# Minibinder design against an Actinomycetes calcium-binding protein

A phenylalanine on one strand of the target, a calcium-binding protein from Actinomycetes, offered its ring to the sheet of a 71-residue minibinder. Elsewhere the site held a patch of aromatic residues and several charged side chains.

Target sequence: MTRRRGLLAATSVVLLAGCAAGQTWAEGSEHEGWRVVFDGHGSVRPDDGAVVLEPRSAASADVTHGGLVVTTQAYPAGTDLAITARTEEQLRQGEPNPWEVAWVLWNYEDPEHFYAVVLKPNGWEVSKQDPAYRGNQRFLASGTEPRFPIGPDYRVEVAQTDGVMAVSVDGEPLVEVTDSERPYTEGSVGLYTEDARVRFEGLQTTR

Starting binder sequence: MKKTVRVVARELGGHKPVVDVEVEEDETLEKVAEAVVEKLDDVEDYEIERLPDGVVLYVEFKDGSTLLFKI

The two are predicted to dock like this:
Amino acid sequence: MTRRRGLLAATSVVLLAGCAAGQTWAEGSEHEGWRVVFDGHGSVRPDDGAVVLEPRSAASADVTHGGLVVTTQAYPAGTDLAITARTEEQLRQGEPNPWEVAWVLWNYEDPEHFYAVVLKPNGWEVSKQDPAYRGNQRFLASGTEPRFPIGPDYRVEVAQTDGVMAVSVDGEPLVEVTDSERPYTEGSVGLYTEDARVRFEGLQTTR
Amino acid sequence: MKKTVRVVARELGGHKPVVDVEVEEDETLEKVAEAVVEKLDDVEDYEIERLPDGVVLYVEFKDGSTLLFKI
């Protein structure tokens, strides 16, 4: 009698799990070697091998919704990385800020300690988060050329040798920088955005 | 002739202060940064740094909090 196997209950549970579409990853969860640090009051989801961050659109200029996803693995000093980053759409209601795009992070320890490259419609930046600086951020390098429109994929490479960080985009050198104050030498790779839908795929690391 | 320039603070996650300032049409970015400081309350100290792509205004408030604006 009880050995009717409860087939109906098991079948119902499977069907309710949403088996066709990718599920959003909850803030604080780990999936496929990634940890969702912030979901931006929106979503983080897999899409055909990529990771898509979509914070909820900010309704006013003084609000920021940030998405942050990091590798669960920390990489040792001297690790090179390559990843494809794409800003699909800037989501801020009203005029977007140029930095509201996909960011590639490296040597990430926590939200206050990492390096970033930001490829913007009006140029580019390489910066660090460091709470010893006013505003918690220091710009290591920046430029007005080249420019990086919203929409295309960009293959971002960061090579690290003896404290020199060389950033290239689509095989073209962008900049070489050195951090002379409290340098970070190891940590996770991070995916970040503010108020934009962004896509990352094809992370490769090389010691 | 004057124009209104909207200057937005850079802060990773959270509240992002916005300051509107009136400046001359051809005003320098350093002067825009100084106009932002004049609009802020309780500033203890500030610094303006020129970068290839603009200026950065670093602000410290009397309560010890800090923020920056990229202009």

At the start, binder L51, V56 and L68 gathered around that phenylalanine, F139, while binder D45, Y58 and E60 met target R134. The binder loop from R10 to K16 ran across target W99, F114 and Y192 and along the target backbone at D62 and T64.

All structures and effects on binding were computed by a model, not measured. Each design was made from the template, meaning the best design up to that point, and compared with it. Substitutions always refer to the binder.

Design 1. With L12G, K16V and L68A, computed binding went down. G12 gave up the leucine's packing on target F114, Q129 and Y192. V16 kept the backbone hydrogen bond to target D62 but lost the salt bridges to E100 and E194, and A68 no longer reached target F139. Any of these losses could have contributed.

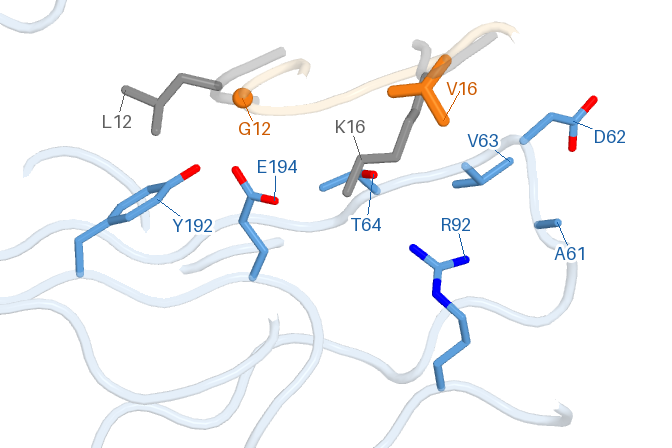
K16V and L12G near target D62, T64, Y192 and E194, with old side chains gray, new ones orange and target residues blue. Here and below, any dashes link polar atoms that lie close in one sampled model; the text goes by what most predictions agree on, which may be fewer bonds.

Design 2. K16R with L67V ranked higher and became the template. The arginine kept the salt bridge to target E100 and added a hydrogen bond to the A61 backbone, though it lacked the lysine's links to target T64 and E194. Position 67 only grazed target G135 with either side chain. The arginine, with its extra hydrogen-bond donors, seemed the likelier cause, but it was not tested alone.

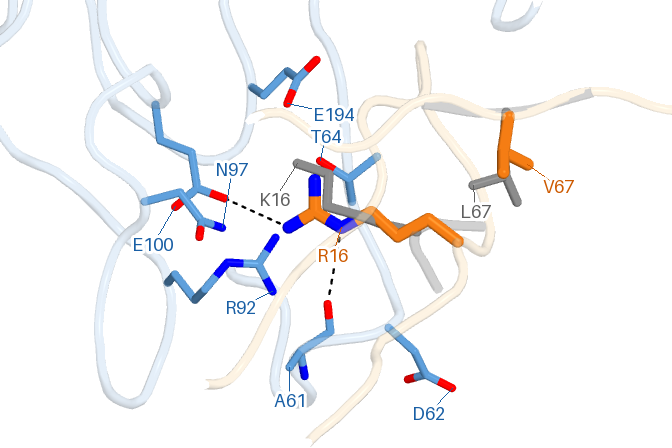
K16R and L67V, with target A61, D62, E100 and E194.

Design 3. G14L, D53Q and Y58L ranked far lower, and the binder could not be placed reliably. In the template, G14 made a backbone hydrogen bond with target T64, D53 paired with target K120, and Y58 lay against target R134. Leucine may have strained a loop shape that suited glycine, and glutamine removed a charge, but the effects could not be separated.

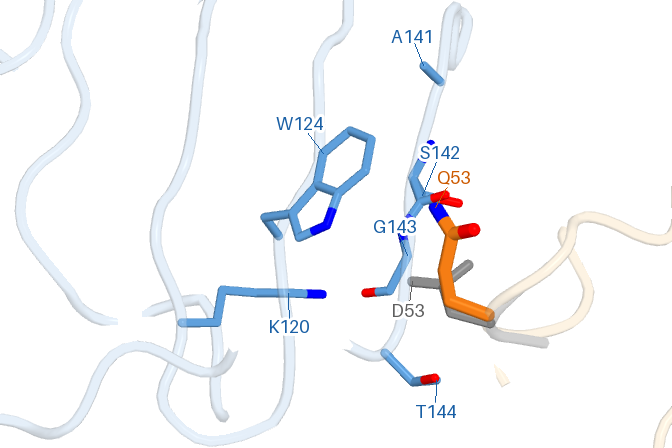
D53Q laid onto the template's pose, near target K120, S142 and G143.

Design 4. The combination of V8I, R10L and V56I was predicted to bind much worse. The isoleucines kept the valines' contacts with target W99 and F139. L10 settled against target W103, F114, Q129 and Y192, without the arginine's salt bridge to E125. Binder L12 left target Y192 and binder R16 lost target E100, suggesting that the loop as a whole had been disturbed.

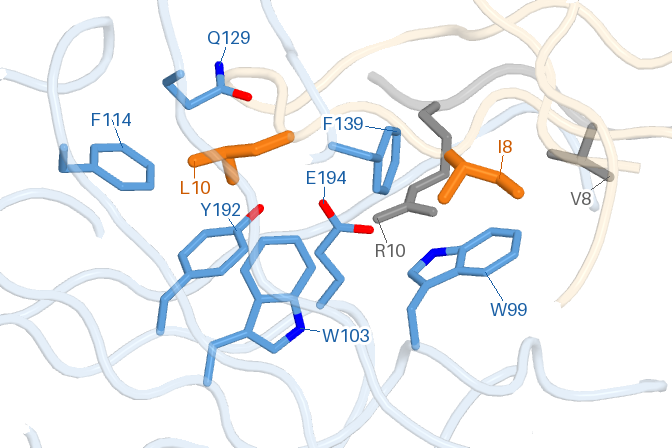
R10L and V8I near target W99, W103 and F114, with the old binder laid onto the new pose.

Design 5. Computed binding fell sharply with L12F, L51P and D53V. F12 still touched target Y192, but P51 lost target F139, and proline generally suits a strand poorly. V53 packed along target residues 139 to 142 at the cost of the salt bridge to K120. Binder K70 also lost its pairing with target E125, so the added nonpolar contact apparently did not make up for the losses.

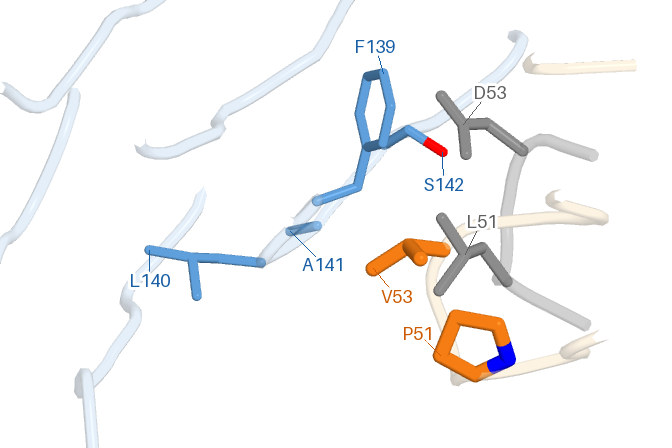
D53V and L51P beside target F139 to S142, with the old binder laid onto the new pose.

Design 6. E49D and L51A together ranked worse. The shorter acid still formed a salt bridge with target R138, whereas alanine fell short of target F139. Lost hydrophobic packing on that ring was the more plausible explanation.

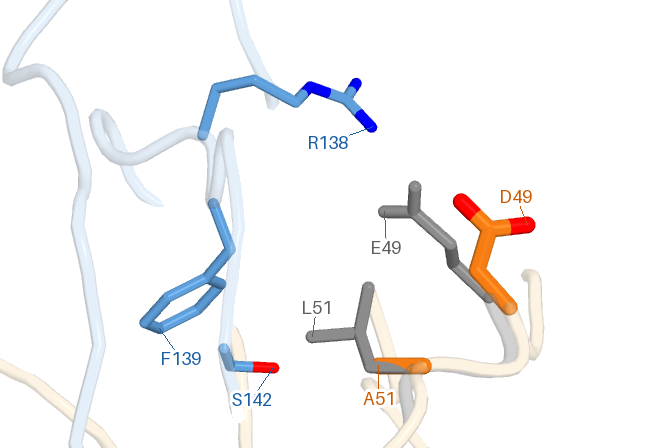
L51A and E49D, with target R138, F139 and S142.

Design 7. The design carrying R10K, V18I and L68Q was expected to be a much weaker binder. K10 kept the salt bridge to target E125 but exchanged F139 for W103, and I18 packed as the valine had. Q68 hydrogen-bonded to the backbone of target Q137 and also left F139. Uncovering the ring from two positions may have mattered, as may the lost bond between binder R16 and target A61.

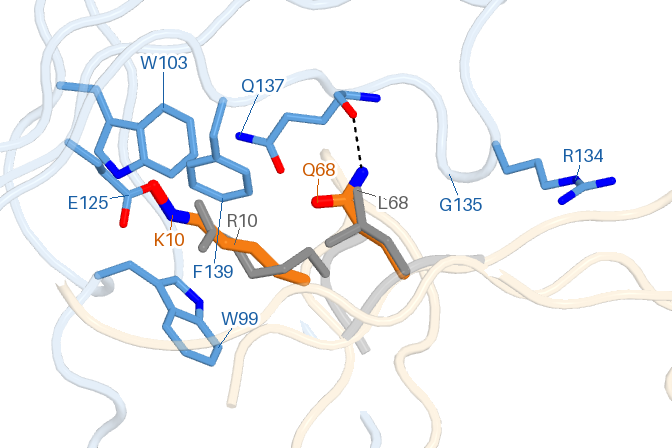
R10K and L68Q among target W99, E125, Q137 and F139.

Design 8. G13E alone raised computed binding and was carried forward. Glycine had only brushed target T64 and Y192, while glutamate hydrogen-bonded to target H41 and the G66 backbone. Its neighbours gained too: binder E11 and L12 formed backbone hydrogen bonds to target T64 and Y192, respectively. The carboxylate probably anchored the loop by reaching donors that the binder had left unused.

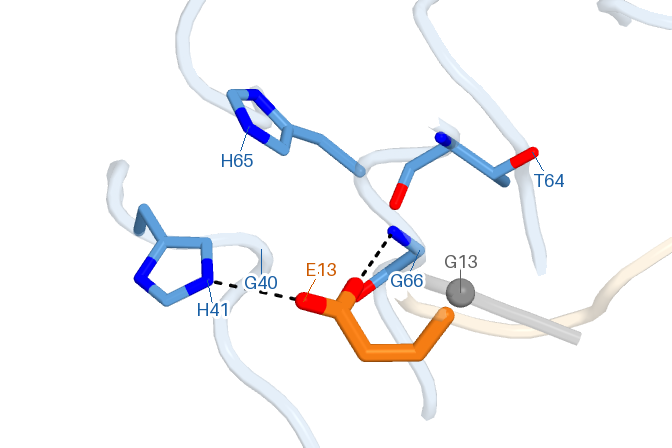
G13E, with target H41, T64, H65 and G66.

Design 9. R6I, E11G and V67Q ranked lower. Positions 6 and 67 had little contact with the target before or after. G11 lost the backbone hydrogen bond to target T64, and binder V8 and L12 came off target W99 and F114, respectively. A more flexible loop could explain this, although the glycine was not tested separately.

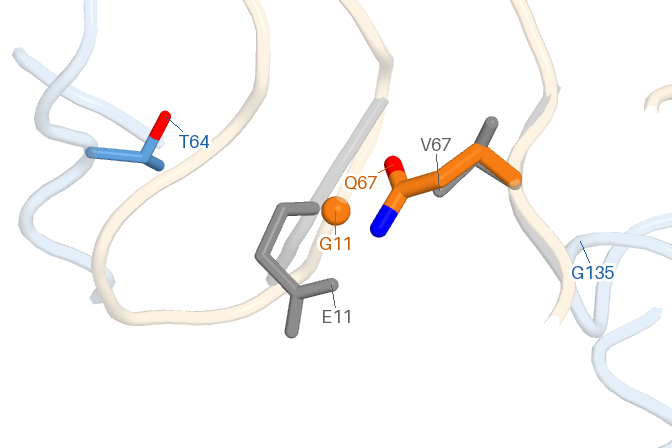
E11G and V67Q, with target T64 and G135.

Design 10. R10A with L12Y was predicted to bind far worse, and no dependable bound arrangement emerged. Alanine could not reproduce the arginine's reach to target W99, F139 and E125. Tyrosine brought a larger, more polar group to where leucine had fitted against target P111, F114 and Y192. Either change might have unseated the loop.

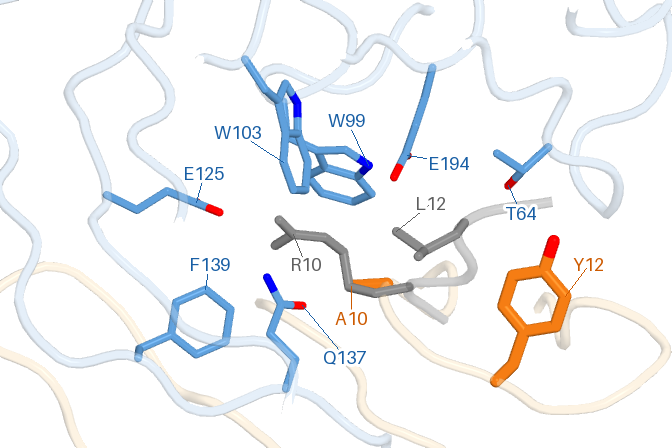
L12Y and R10A laid onto the template's pose, near target W99, W103, E125 and F139.

Design 11. After L12K and K70A, computed binding went down. K12 stayed on target Y192 and hydrogen-bonded to Q129, but lost P111 and F114. A70 gave up both the salt bridge to target E125 and the packing on F139. The cost could have come from placing a charge in an aromatic patch, from removing a paired one, or from both.

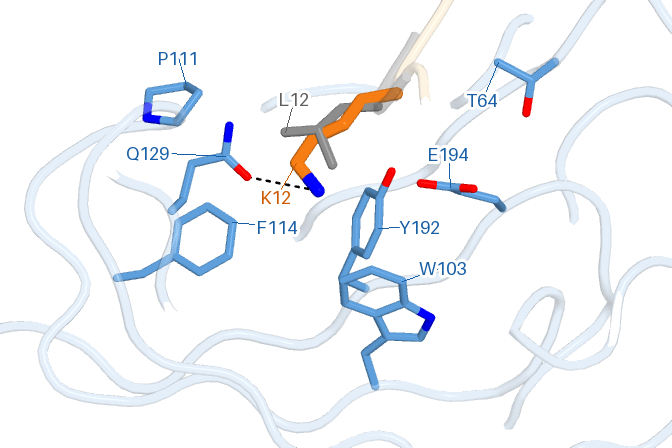
L12K among target P111, F114, Q129 and Y192.

Design 12. H15E, Y58N and L68V ranked better, and all three entered the template. N58 stayed against target R134 and added a hydrogen bond to its backbone. E15 made less contact than the histidine had with target V63, and V68 kept target G135 while releasing Q137 and F139. Meanwhile, binder L12 gained target Q129 and binder R16 gained a salt bridge to target E194. The smaller side chains may have let the binder seat more closely.

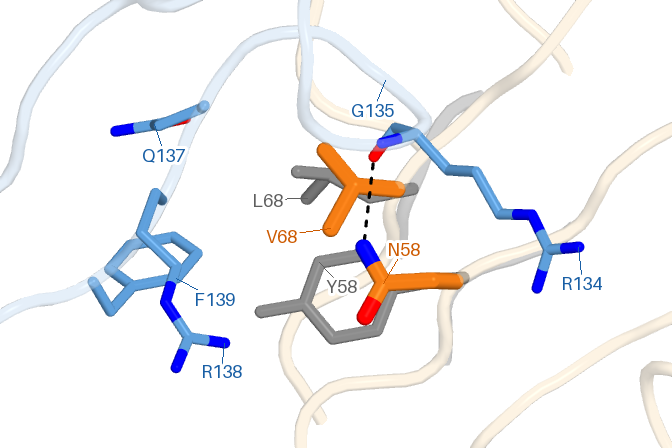
L68V and Y58N beside target R134, G135, Q137 and F139.

Design 13. The single substitution R16V sent computed binding far down. Valine preserved the backbone pairing with target D62 and packed on V63 and T64. It lost the salt bridges to target E100 and E194 and the hydrogen bonds to A61 and T64, and contacts from binder residues 11 to 13 also thinned. This acidic spot appeared to need a long, positive side chain.

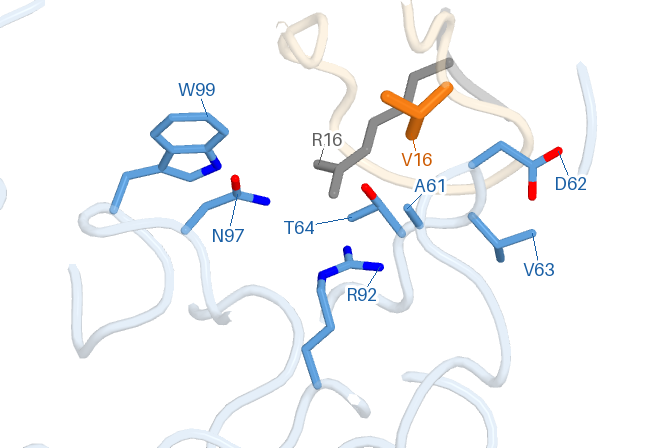
R16V, with target A61, D62, V63 and T64.

Design 14. E15H, V67L and V68L, all returns to starting residues, ranked much lower. H15 rested on target D62 and L68 regained target Q137 and F139. However, binder N58 lost its hydrogen bond to target R134, and binder L12 and E13 lost packing on target Q129 and F38, respectively. Extra local contact seemed to come at the expense of the fit elsewhere.

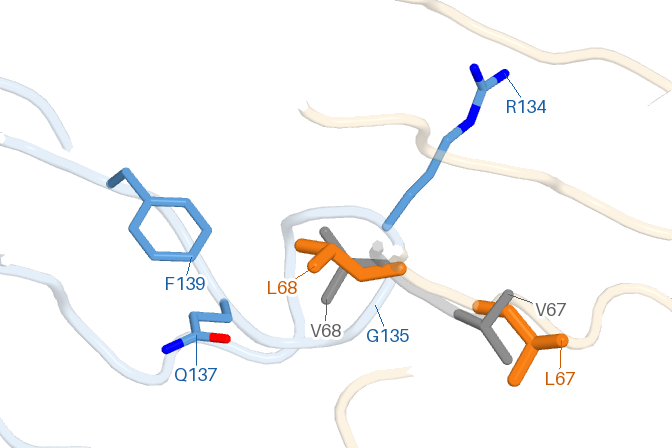
V68L and V67L near target R134, G135, Q137 and F139.

Design 15. V67L by itself left computed binding about the same, and the template kept valine. Both side chains only skimmed target R134 and G135, and a new hydrogen bond from binder R10 to target Q137 brought no clear benefit. This pointed to E15H, V68L or their combination as the source of the drop in design 14.

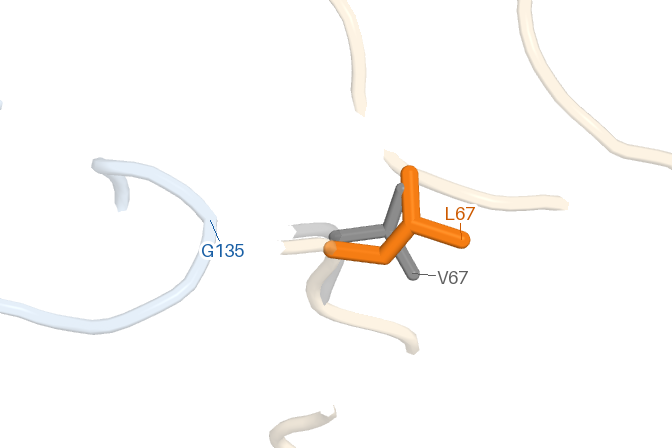
V67L beside target G135.

Design 16. With R16A, L51F and E60K, the design was expected to be a far weaker binder. A16 lost the salt bridges to target E100 and E194. F51 stayed on target F139 and added A141, while K60 put a like charge against target R134, which gained binder E47 as a partner. Given design 13, removing the arginine could have accounted for much of the fall.

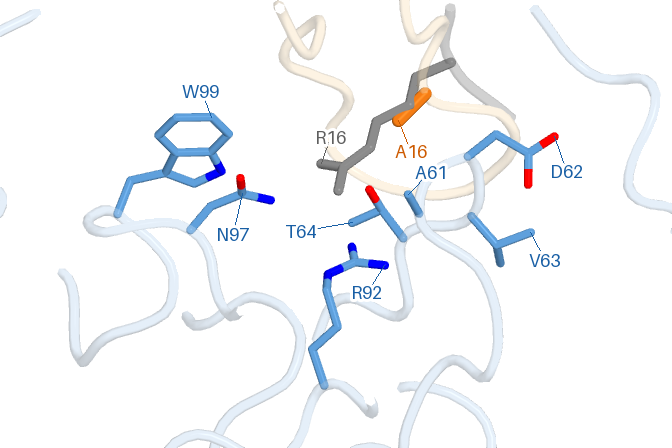
R16A, with target A61, D62, T64 and R92.

Design 17. R10G, R16Q and E60N ranked far worse, leaving the binder's position uncertain. Each removed a charge that had been paired in the template: R10 with target E125, R16 with target E100 and E194, and E60 with target R134. Losing these widely spaced anchors together probably left too little to orient the binder.

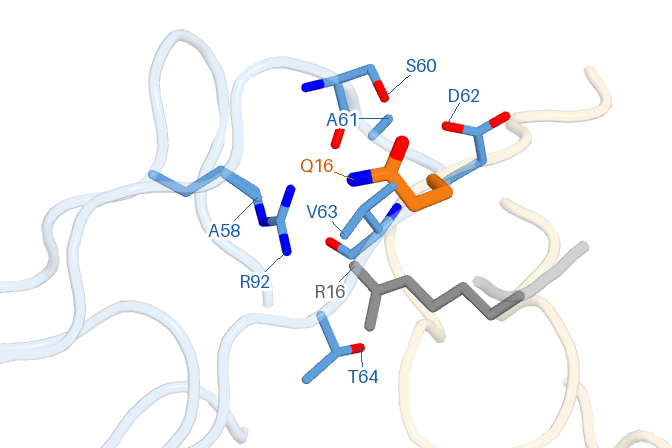
R16Q laid onto the template's pose, near target A61, D62, T64 and R92.

Design 12 was the best overall and was predicted to bind far better than the start. It carried G13E, H15E, K16R, Y58N, L67V and L68V.

Final binder sequence: MKKTVRVVARELEGERPVVDVEVEEDETLEKVAEAVVEKLDDVEDYEIERLPDGVVLNVEFKDGSTVVFKI

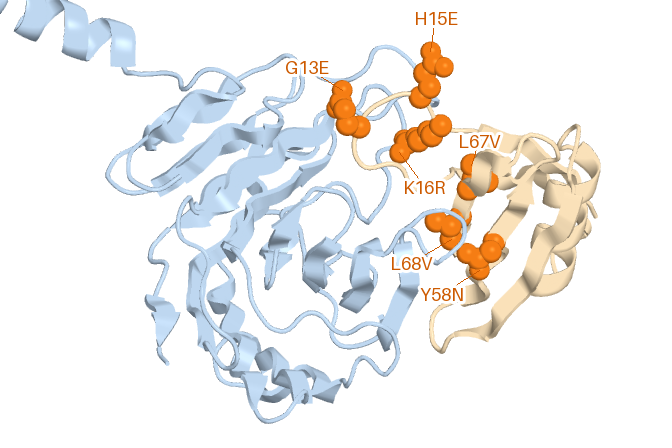
The final complex, with the target pale blue, the binder pale orange and side chains that differ from the start as orange spheres.

The predictions favored a binder loop held by both polar and nonpolar contacts. Single substitutions gave the clearest evidence: glutamate at 13 to hydrogen-bond with target H41 and G66, and a long cation at 16, here arginine, to reach target E100 and E194. Combined substitutions also supported arginine at 10 for target W99, F139 and E125, leucine at 12 for the aromatic patch, and an undisturbed backbone at 11 and 14 beside target T64.

Across the binder's sheet and its turns, the favored design covered target F139 with L51, V56 and K70, and matched target R134, R138 and K120 with acids at 45, 49, 53 and 60. Glutamate at 15, asparagine at 58 and valine at 68 were favored as a set, while position 67 accepted valine or leucine. The changes to avoid, by these predictions, were trading paired charges for nonpolar contact, cutting loop side chains back to glycine or alanine, and adding local packing that cost contacts elsewhere.